# Substitutions in a nanobody against a PAS domain-containing protein

The surface covered by the nanobody was a patchwork of helix, loop and strand on a PAS domain-containing protein from Oscillospiraceae. It offered accessible backbone groups, a few hydrophobic side chains and several lysines.

Target sequence: MGDVTMLNQYFKSVIDQDTAPVVICNVNCTILYMNPSAIRRYKADLTGKNLKDCHNQHSNHMIDQVVAWFQQSTAHNIVYTYHKEKDQRDVYMVALRDDCGSLIGFYEKHEYRKAETMKIYDIGGNENA

Starting nanobody: QVKLEESGGGLVQAGGSLRLSCAASERTFTSYATAWFRQAPGAEREFVAVISWTGALTYYADSVKGRFTISRDNAKVTVYLQMNNLKREDTAVYFCAVMEAGFPYTDPEDALYWGQGTQVTVSS

Folding the sequences together gives this model.
Amino acid sequence: MGDVTMLNQYFKSVIDQDTAPVVICNVNCTILYMNPSAIRRYKADLTGKNLKDCHNQHSNHMIDQVVAWFQQSTAHNIVYTYHKEKDQRDVYMVALRDDCGSLIGFYEKHEYRKAETMKIYDIGGNENA
Amino acid sequence: QVKLEESGGGLVQAGGSLRLSCAASERTFTSYATAWFRQAPGAEREFVAVISWTGALTYYADSVKGRFTISRDNAKVTVYLQMNNLKREDTAVYFCAVMEAGFPYTDPEDALYWGQGTQVTVSS
């Protein structure tokens, strides 16, 4: 039997350890949480601000359309929103729902497509051939 | 399509002030963030300051924070850069740009339109 508080710490830690930005918003586009990678990416902790202040008016119109699309069906859960060629980065909006399937918000998901450069198991191990 | 004209540059003594203006030919300018970049001879263009389309968010390079203030007047379709306590290292051509993508708008590759630039020269 797990403590609900303890499980929430695991979820938060998973998000905080992600090297990709995570930005969590409610349905009104208020930023509720930014992981450390998002704070570095956006150069500020924008929690409490509205996501629409971070984008131009055209992008904001599209954000409203995506939120409306998420509200139409519980099968509508992810939209590809942006590609940055310089970073090889894809950005998505992903629906967040309560246990009843009602939309409670969304998050901004980033995926980097560059090849991995970390050595496998790079923990200072000794290599004996 | 959108033409950007910088003005307000010139020669100023160290410690002095200048106010740069970036005026746009089209009202669609007010739907975008506007950034200032600068370029010294032989250097790459570097980010200076940005203001979001509503004016609600601003961001500054560390080298100018506290000395420069960006503002906008959407009725006049203009963005301003107030530069106080100018230093010799502020000498550069200053460019305004209409920015795409999202805040903090610091990458010059995200510029949709550039102005022609205005020279700022800070003498000792």

Numbering is sequential along each chain, without an antibody scheme. Initially, the binder's CDR1 loop met target Asn56 and Gln57, while CDR2 lay along target Lys43, Lys49 and Lys52 through Gln57. CDR3 spanned target Tyr42, Leu46 and Cys54 and reached Lys84 and Lys86. All structures and effects on binding were computed predictions, presumably reasonable but never measured.

Each candidate was compared with the parent sequence, the best design up to that point.

## Ser31Arg

Incorporating Ser31Arg left predicted affinity about the same, and the substitution was not kept. In CDR1, both serine and arginine rested against target Gln57 and hydrogen-bonded to it, including from backbone to backbone. The longer, charged side chain found no new partner.

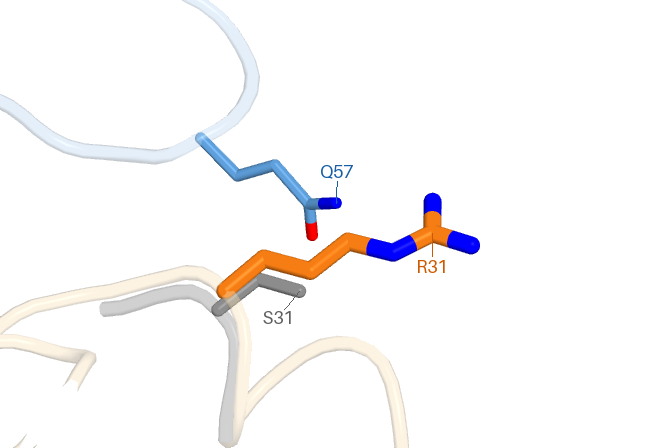
Ser31Arg beside target Gln57, with the old side chain in gray, the new one in orange and target residues in blue. Dashes in these pictures mark polar contacts in a single prediction; only those that persist from model to model count as bonds in the text.

## Ala101Ser + Tyr105Trp

This candidate's predicted binding paralleled that of the parent sequence, which stayed in place. In CDR3, Ala101 had only grazed target His55 and Tyr82, whereas serine hydrogen-bonded to Tyr82. Binder Tyr105 had hydrogen-bonded to the backbone of target Cys54, and tryptophan instead leaned on Cys54 and His55. A gain and a loss may have cancelled, or both may have mattered little.

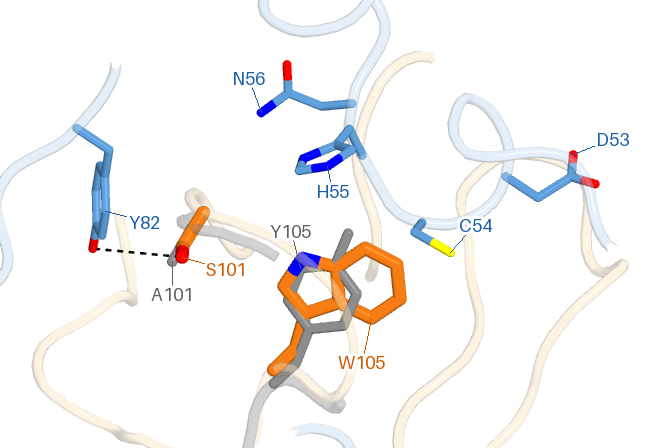
Ala101Ser + Tyr105Trp with target Cys54, His55 and Tyr82.

## Ser31Arg + Trp53Arg

The verdict on Ser31Arg + Trp53Arg was a severely impaired predicted binder, and it was discarded. No reliable binding arrangement emerged. In the parent sequence, Ser31 had engaged target Gln57, while Trp53 of CDR2 had hydrogen-bonded to the backbone of target Lys52 and His55 and covered Asn56 and Gln57. Since Ser31Arg alone had been neutral, replacing the broad indole ring was the likelier cause.

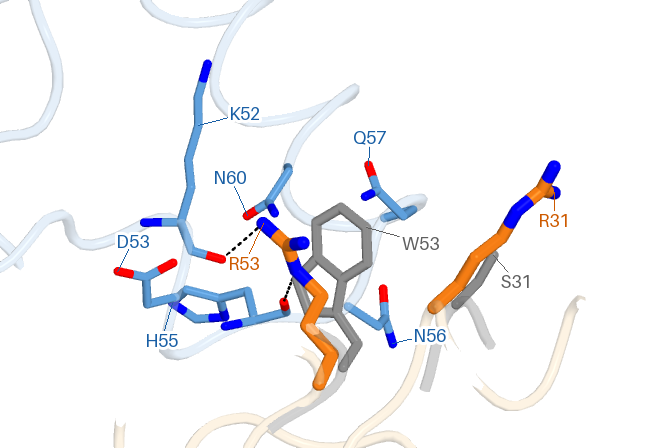
Ser31Arg + Trp53Arg with target Lys52, His55, Asn56 and Gln57.

## Ser52Arg + Ala56Ser

Swapped into the parent sequence, Ser52Arg + Ala56Ser greatly impaired modelled binding and was dropped. Both original CDR2 residues were small and just brushed target Asp53. Arginine might seem a natural partner for that aspartate, but the candidate could not be placed with confidence. Crowding was a possible explanation, though neither substitution was tested alone.

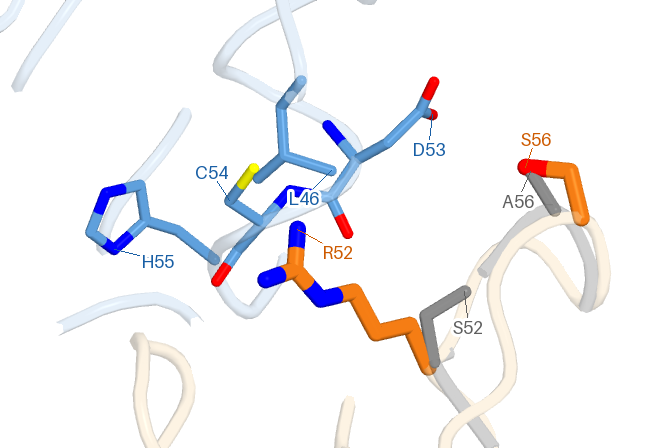
Ser52Arg + Ala56Ser laid onto the parent sequence's pose, near target Leu46, Asp53, Cys54 and His55.

## Leu57Ile

Incorporating Leu57Ile reduced predicted affinity, so leucine stayed. This CDR2 residue had lain against target Lys49, Asp53 and Cys54, and isoleucine lost the contact with Lys49. The isomers are similarly hydrophobic, but isoleucine branches closer to the backbone, which suggested that shape mattered here.

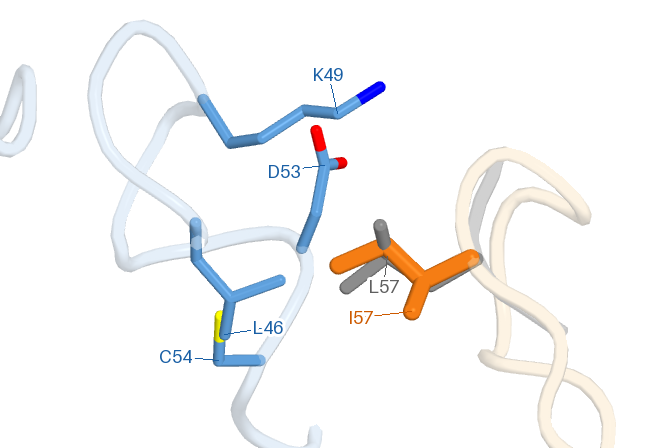
Leu57Ile with target Leu46, Lys49, Asp53 and Cys54.

## Glu100Thr + Asp110Trp

In predicted binding, this candidate fell far short of the parent sequence and was set aside. Within CDR3, Glu100 had hydrogen-bonded to target Asn56, and Asp110 had formed a salt bridge with target Lys84. The new complex was too uncertain to interpret. Losing either carboxylate, or adding a bulky ring, could have been responsible.

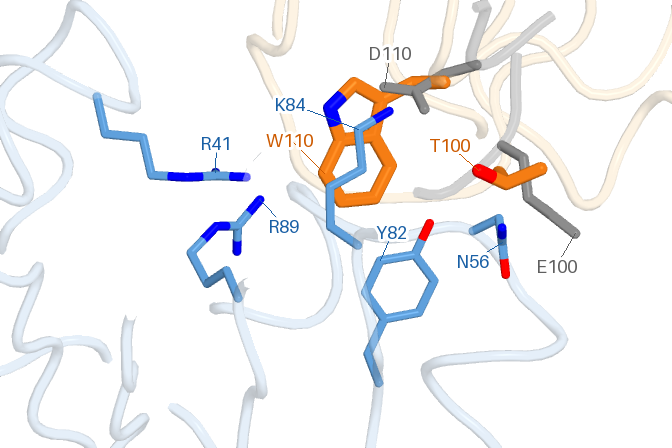
Glu100Thr + Asp110Trp with target Asn56, Tyr82 and Lys84.

## Ala101Leu + Phe103Ile

Ala101Leu + Phe103Ile was judged a much weaker binder in the prediction and was not retained. Binder Phe103 had nestled against target Leu46 and Cys54 and shared a backbone hydrogen bond with Cys54, while binder Ala101 had skimmed target His55 and Tyr82. With no dependable structure for the candidate, extra bulk at 101 and loss of the ring at 103 both remained plausible causes.

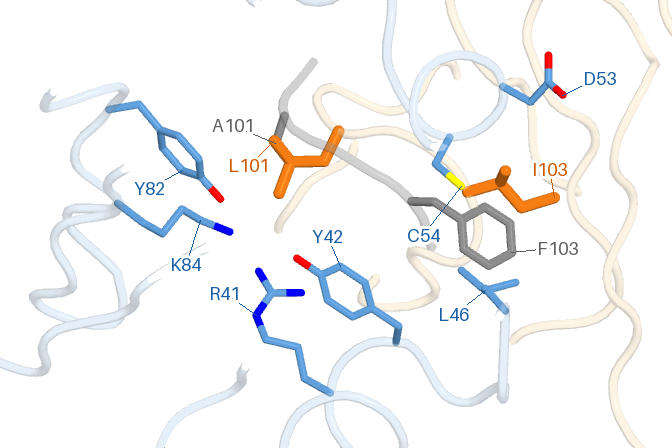
Ala101Leu + Phe103Ile with target Tyr42, Leu46, Cys54 and Tyr82.

## Phe103Trp + Tyr105Phe

Introduced into the parent sequence, Phe103Trp + Tyr105Phe boosted predicted binding, and both substitutions were carried forward. Binder Trp103 preserved the packing and backbone hydrogen bond with target Cys54. It traded contact with target Leu46 for Tyr42 and hydrogen-bonded to the Tyr42 backbone, something an indole NH can do and a phenyl ring cannot.

Binder Phe105 lost tyrosine's hydrogen bond to target Cys54 but rested against that residue, and binder Ala101 settled onto target Tyr82. The tryptophan contacts offered an attractive explanation, but the gain could be assigned only to the pair.

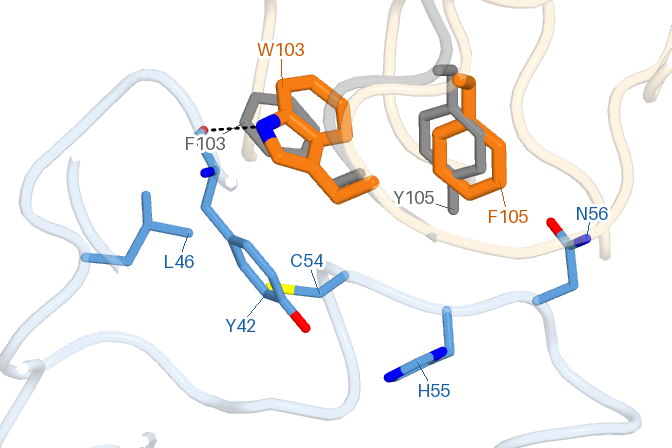
Phe103Trp + Tyr105Phe with target Tyr42, Leu46 and Cys54.

## Tyr59Gln

Incorporating Tyr59Gln sharply reduced computed affinity, so tyrosine was retained. The CDR2 tyrosine had lain against target Lys43. Glutamine hydrogen-bonded to that lysine's backbone instead, and binder Glu109 gained contact with target Lys86. An aromatic face can shield the hydrocarbon part of a lysine, and the new interactions apparently did not make up for such packing.

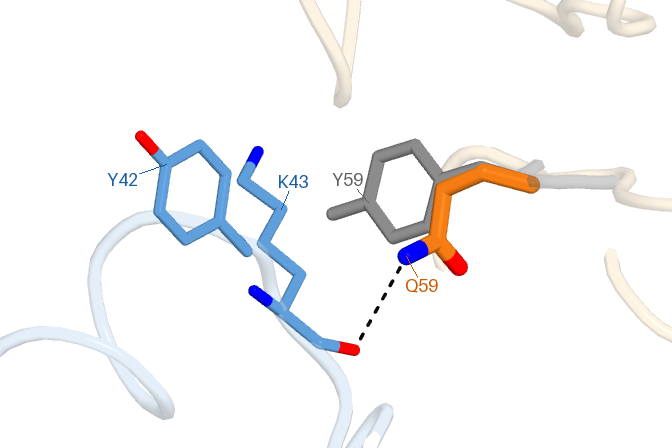
Tyr59Gln with target Tyr42 and Lys43.

## Pro104Ala + Phe105Leu

This candidate's modelled binding greatly underperformed that of the parent sequence, and it was rejected. Binder Pro104 had contacted target Lys43, and binder Phe105 had contacted target Cys54. Their replacements could not be reliably located. Removing proline may have loosened CDR3, and leucine may have fitted less well than a flat ring.

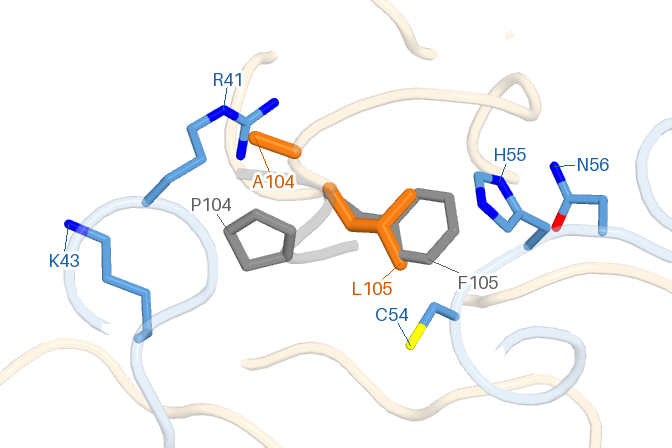
Pro104Ala + Phe105Leu laid onto the parent sequence's pose, near target Lys43, Cys54 and His55.

## Leu57Ile + Asp107Gly

The predicted verdict for Leu57Ile + Asp107Gly was a greatly impaired binder, and the parent sequence stood. Binder Leu57 had touched target Lys49 and Asp53, while Asp107 of CDR3 had formed salt bridges with target Lys84 and Lys86. The candidate gave no trustworthy complex. Leu57Ile alone had cost less in an earlier background, so losing the aspartate probably added to the damage.

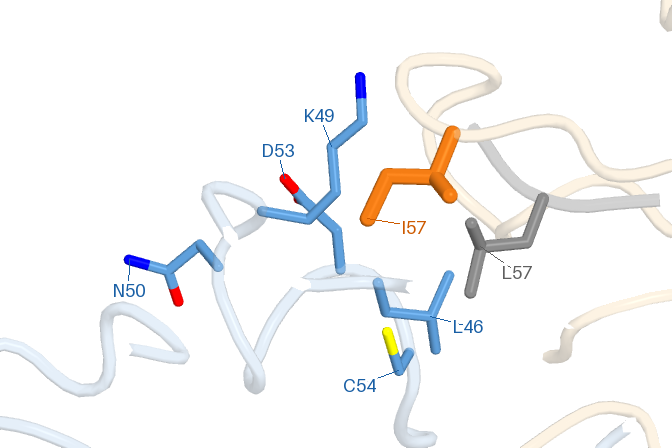
Leu57Ile with target Lys49, Asp53 and Cys54.

## Ser31Pro

Swapped into the parent sequence, Ser31Pro strengthened predicted binding and was adopted. Serine's backbone hydrogen bond with target Gln57 disappeared, and proline made only glancing contact, but neighbouring binder Thr30 now pressed against Gln57. The contacts alone did not clearly explain the gain. Proline restricts the backbone and may have favored a useful CDR1 shape.

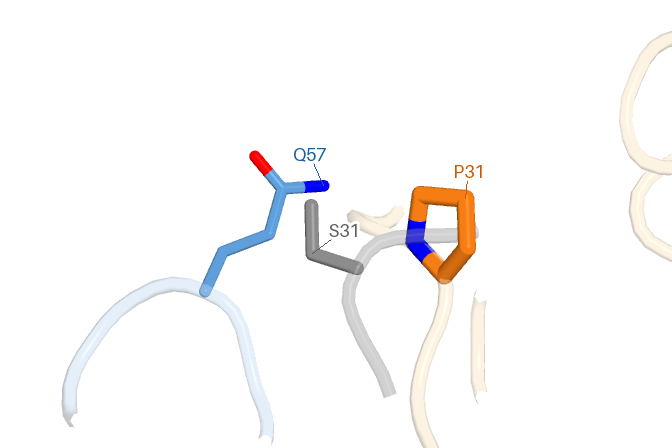
Ser31Pro beside target Gln57.

## Leu57Tyr + Gly102Arg

Incorporating Leu57Tyr + Gly102Arg lowered expected affinity steeply, and neither substitution was kept. Binder Leu57 had fitted against target Lys49, Asp53 and Cys54, and Gly102 of CDR3 had lightly touched target Cys54 and His55. Both substitutions added bulk near the same stretch of target. Crowding was therefore plausible, although the binding geometry was too uncertain to confirm it.

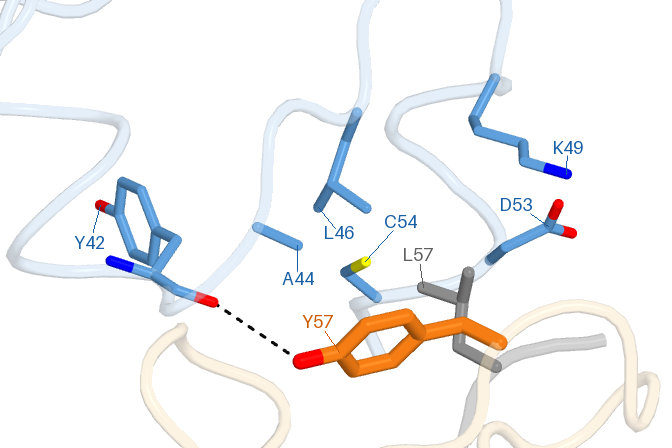
Leu57Tyr with target Leu46, Lys49, Asp53 and Cys54.

## Thr54Ser + Ala101Gly

This candidate outperformed the parent sequence in predicted binding and replaced it. In CDR2, Ser54 kept threonine's hydrogen bond to target Asp53. Binder Gly101 gave up most of alanine's contact with target Tyr82, and binder Pro104 lost a contact with target Tyr42. These losses did not account for the improvement. Smaller residues may have eased the fit of the loops, but their separate effects were unknown.

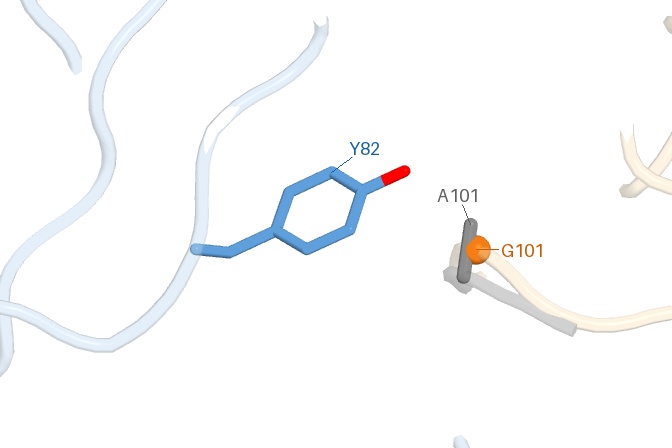
Ala101Gly beside target Tyr82.

## Thr106Asp

The verdict on Thr106Asp was a roughly equivalent predicted binder, so threonine remained. This CDR3 position had lacked a steady target partner. Aspartate came just within reach of target Lys43 without forming a salt bridge, and binder Phe105 gained contact with target His55. Merely bringing opposite charges near each other seemed to offer little.

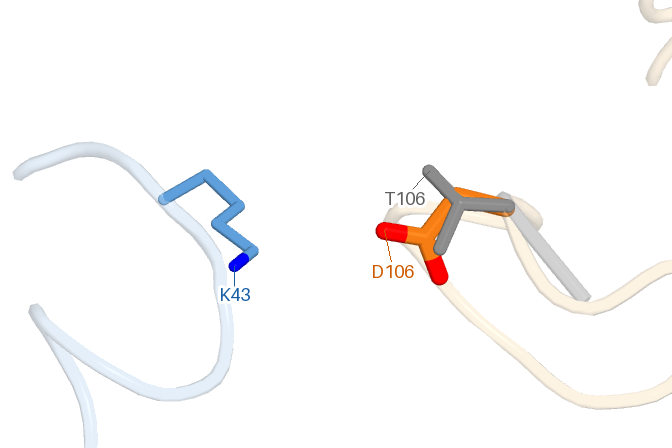
Thr106Asp beside target Lys43.

## The design with Ser31Pro + Thr54Ser + Ala101Gly + Phe103Trp + Tyr105Phe

The best design overall carried these five substitutions. It was predicted to bind far better than the starting nanobody, and its interface was modelled with confidence.

Final sequence: QVKLEESGGGLVQAGGSLRLSCAASERTFTPYATAWFRQAPGAEREFVAVISWSGALTYYADSVKGRFTISRDNAKVTVYLQMNNLKREDTAVYFCAVMEGGWPFTDPEDALYWGQGTQVTVSS

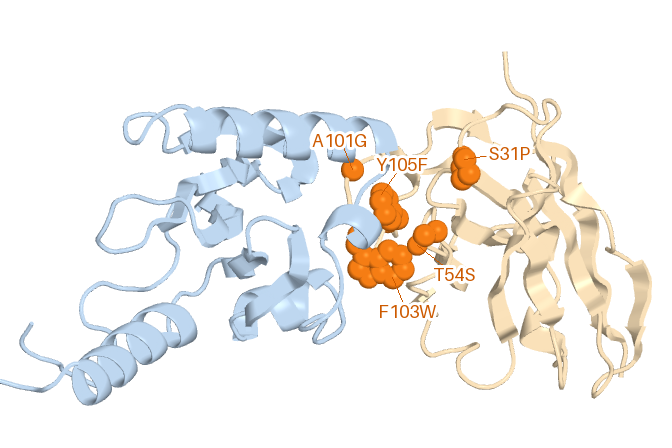
The whole final complex, with the target in pale blue, the binder in pale orange and side chains that differ from the start as orange spheres.

## What this target wanted from a binder

The predictions favored aromatic side chains around target Tyr42, Lys43 and the stretch from Lys52 to Gln57. Binder Trp53 and Trp103 combined packing with hydrogen bonds to the target backbone. Binder Tyr59 and Pro104 covered target Lys43, while binder Leu57 and Phe105 met target Cys54. Acidic residues at binder positions 107 and 110 complemented target Lys84 and Lys86.

Around those contacts, the predictions favored proline at binder position 31 and small residues at 52, 54, 56, 101 and 102, although much of the evidence came from paired substitutions. They disfavored isoleucine at 57 and glutamine at 59. They also disfavored combinations that removed the ring at 53, 103 or 105, removed the salt-bridging aspartates, or put bulky side chains at 52, 101 or 102.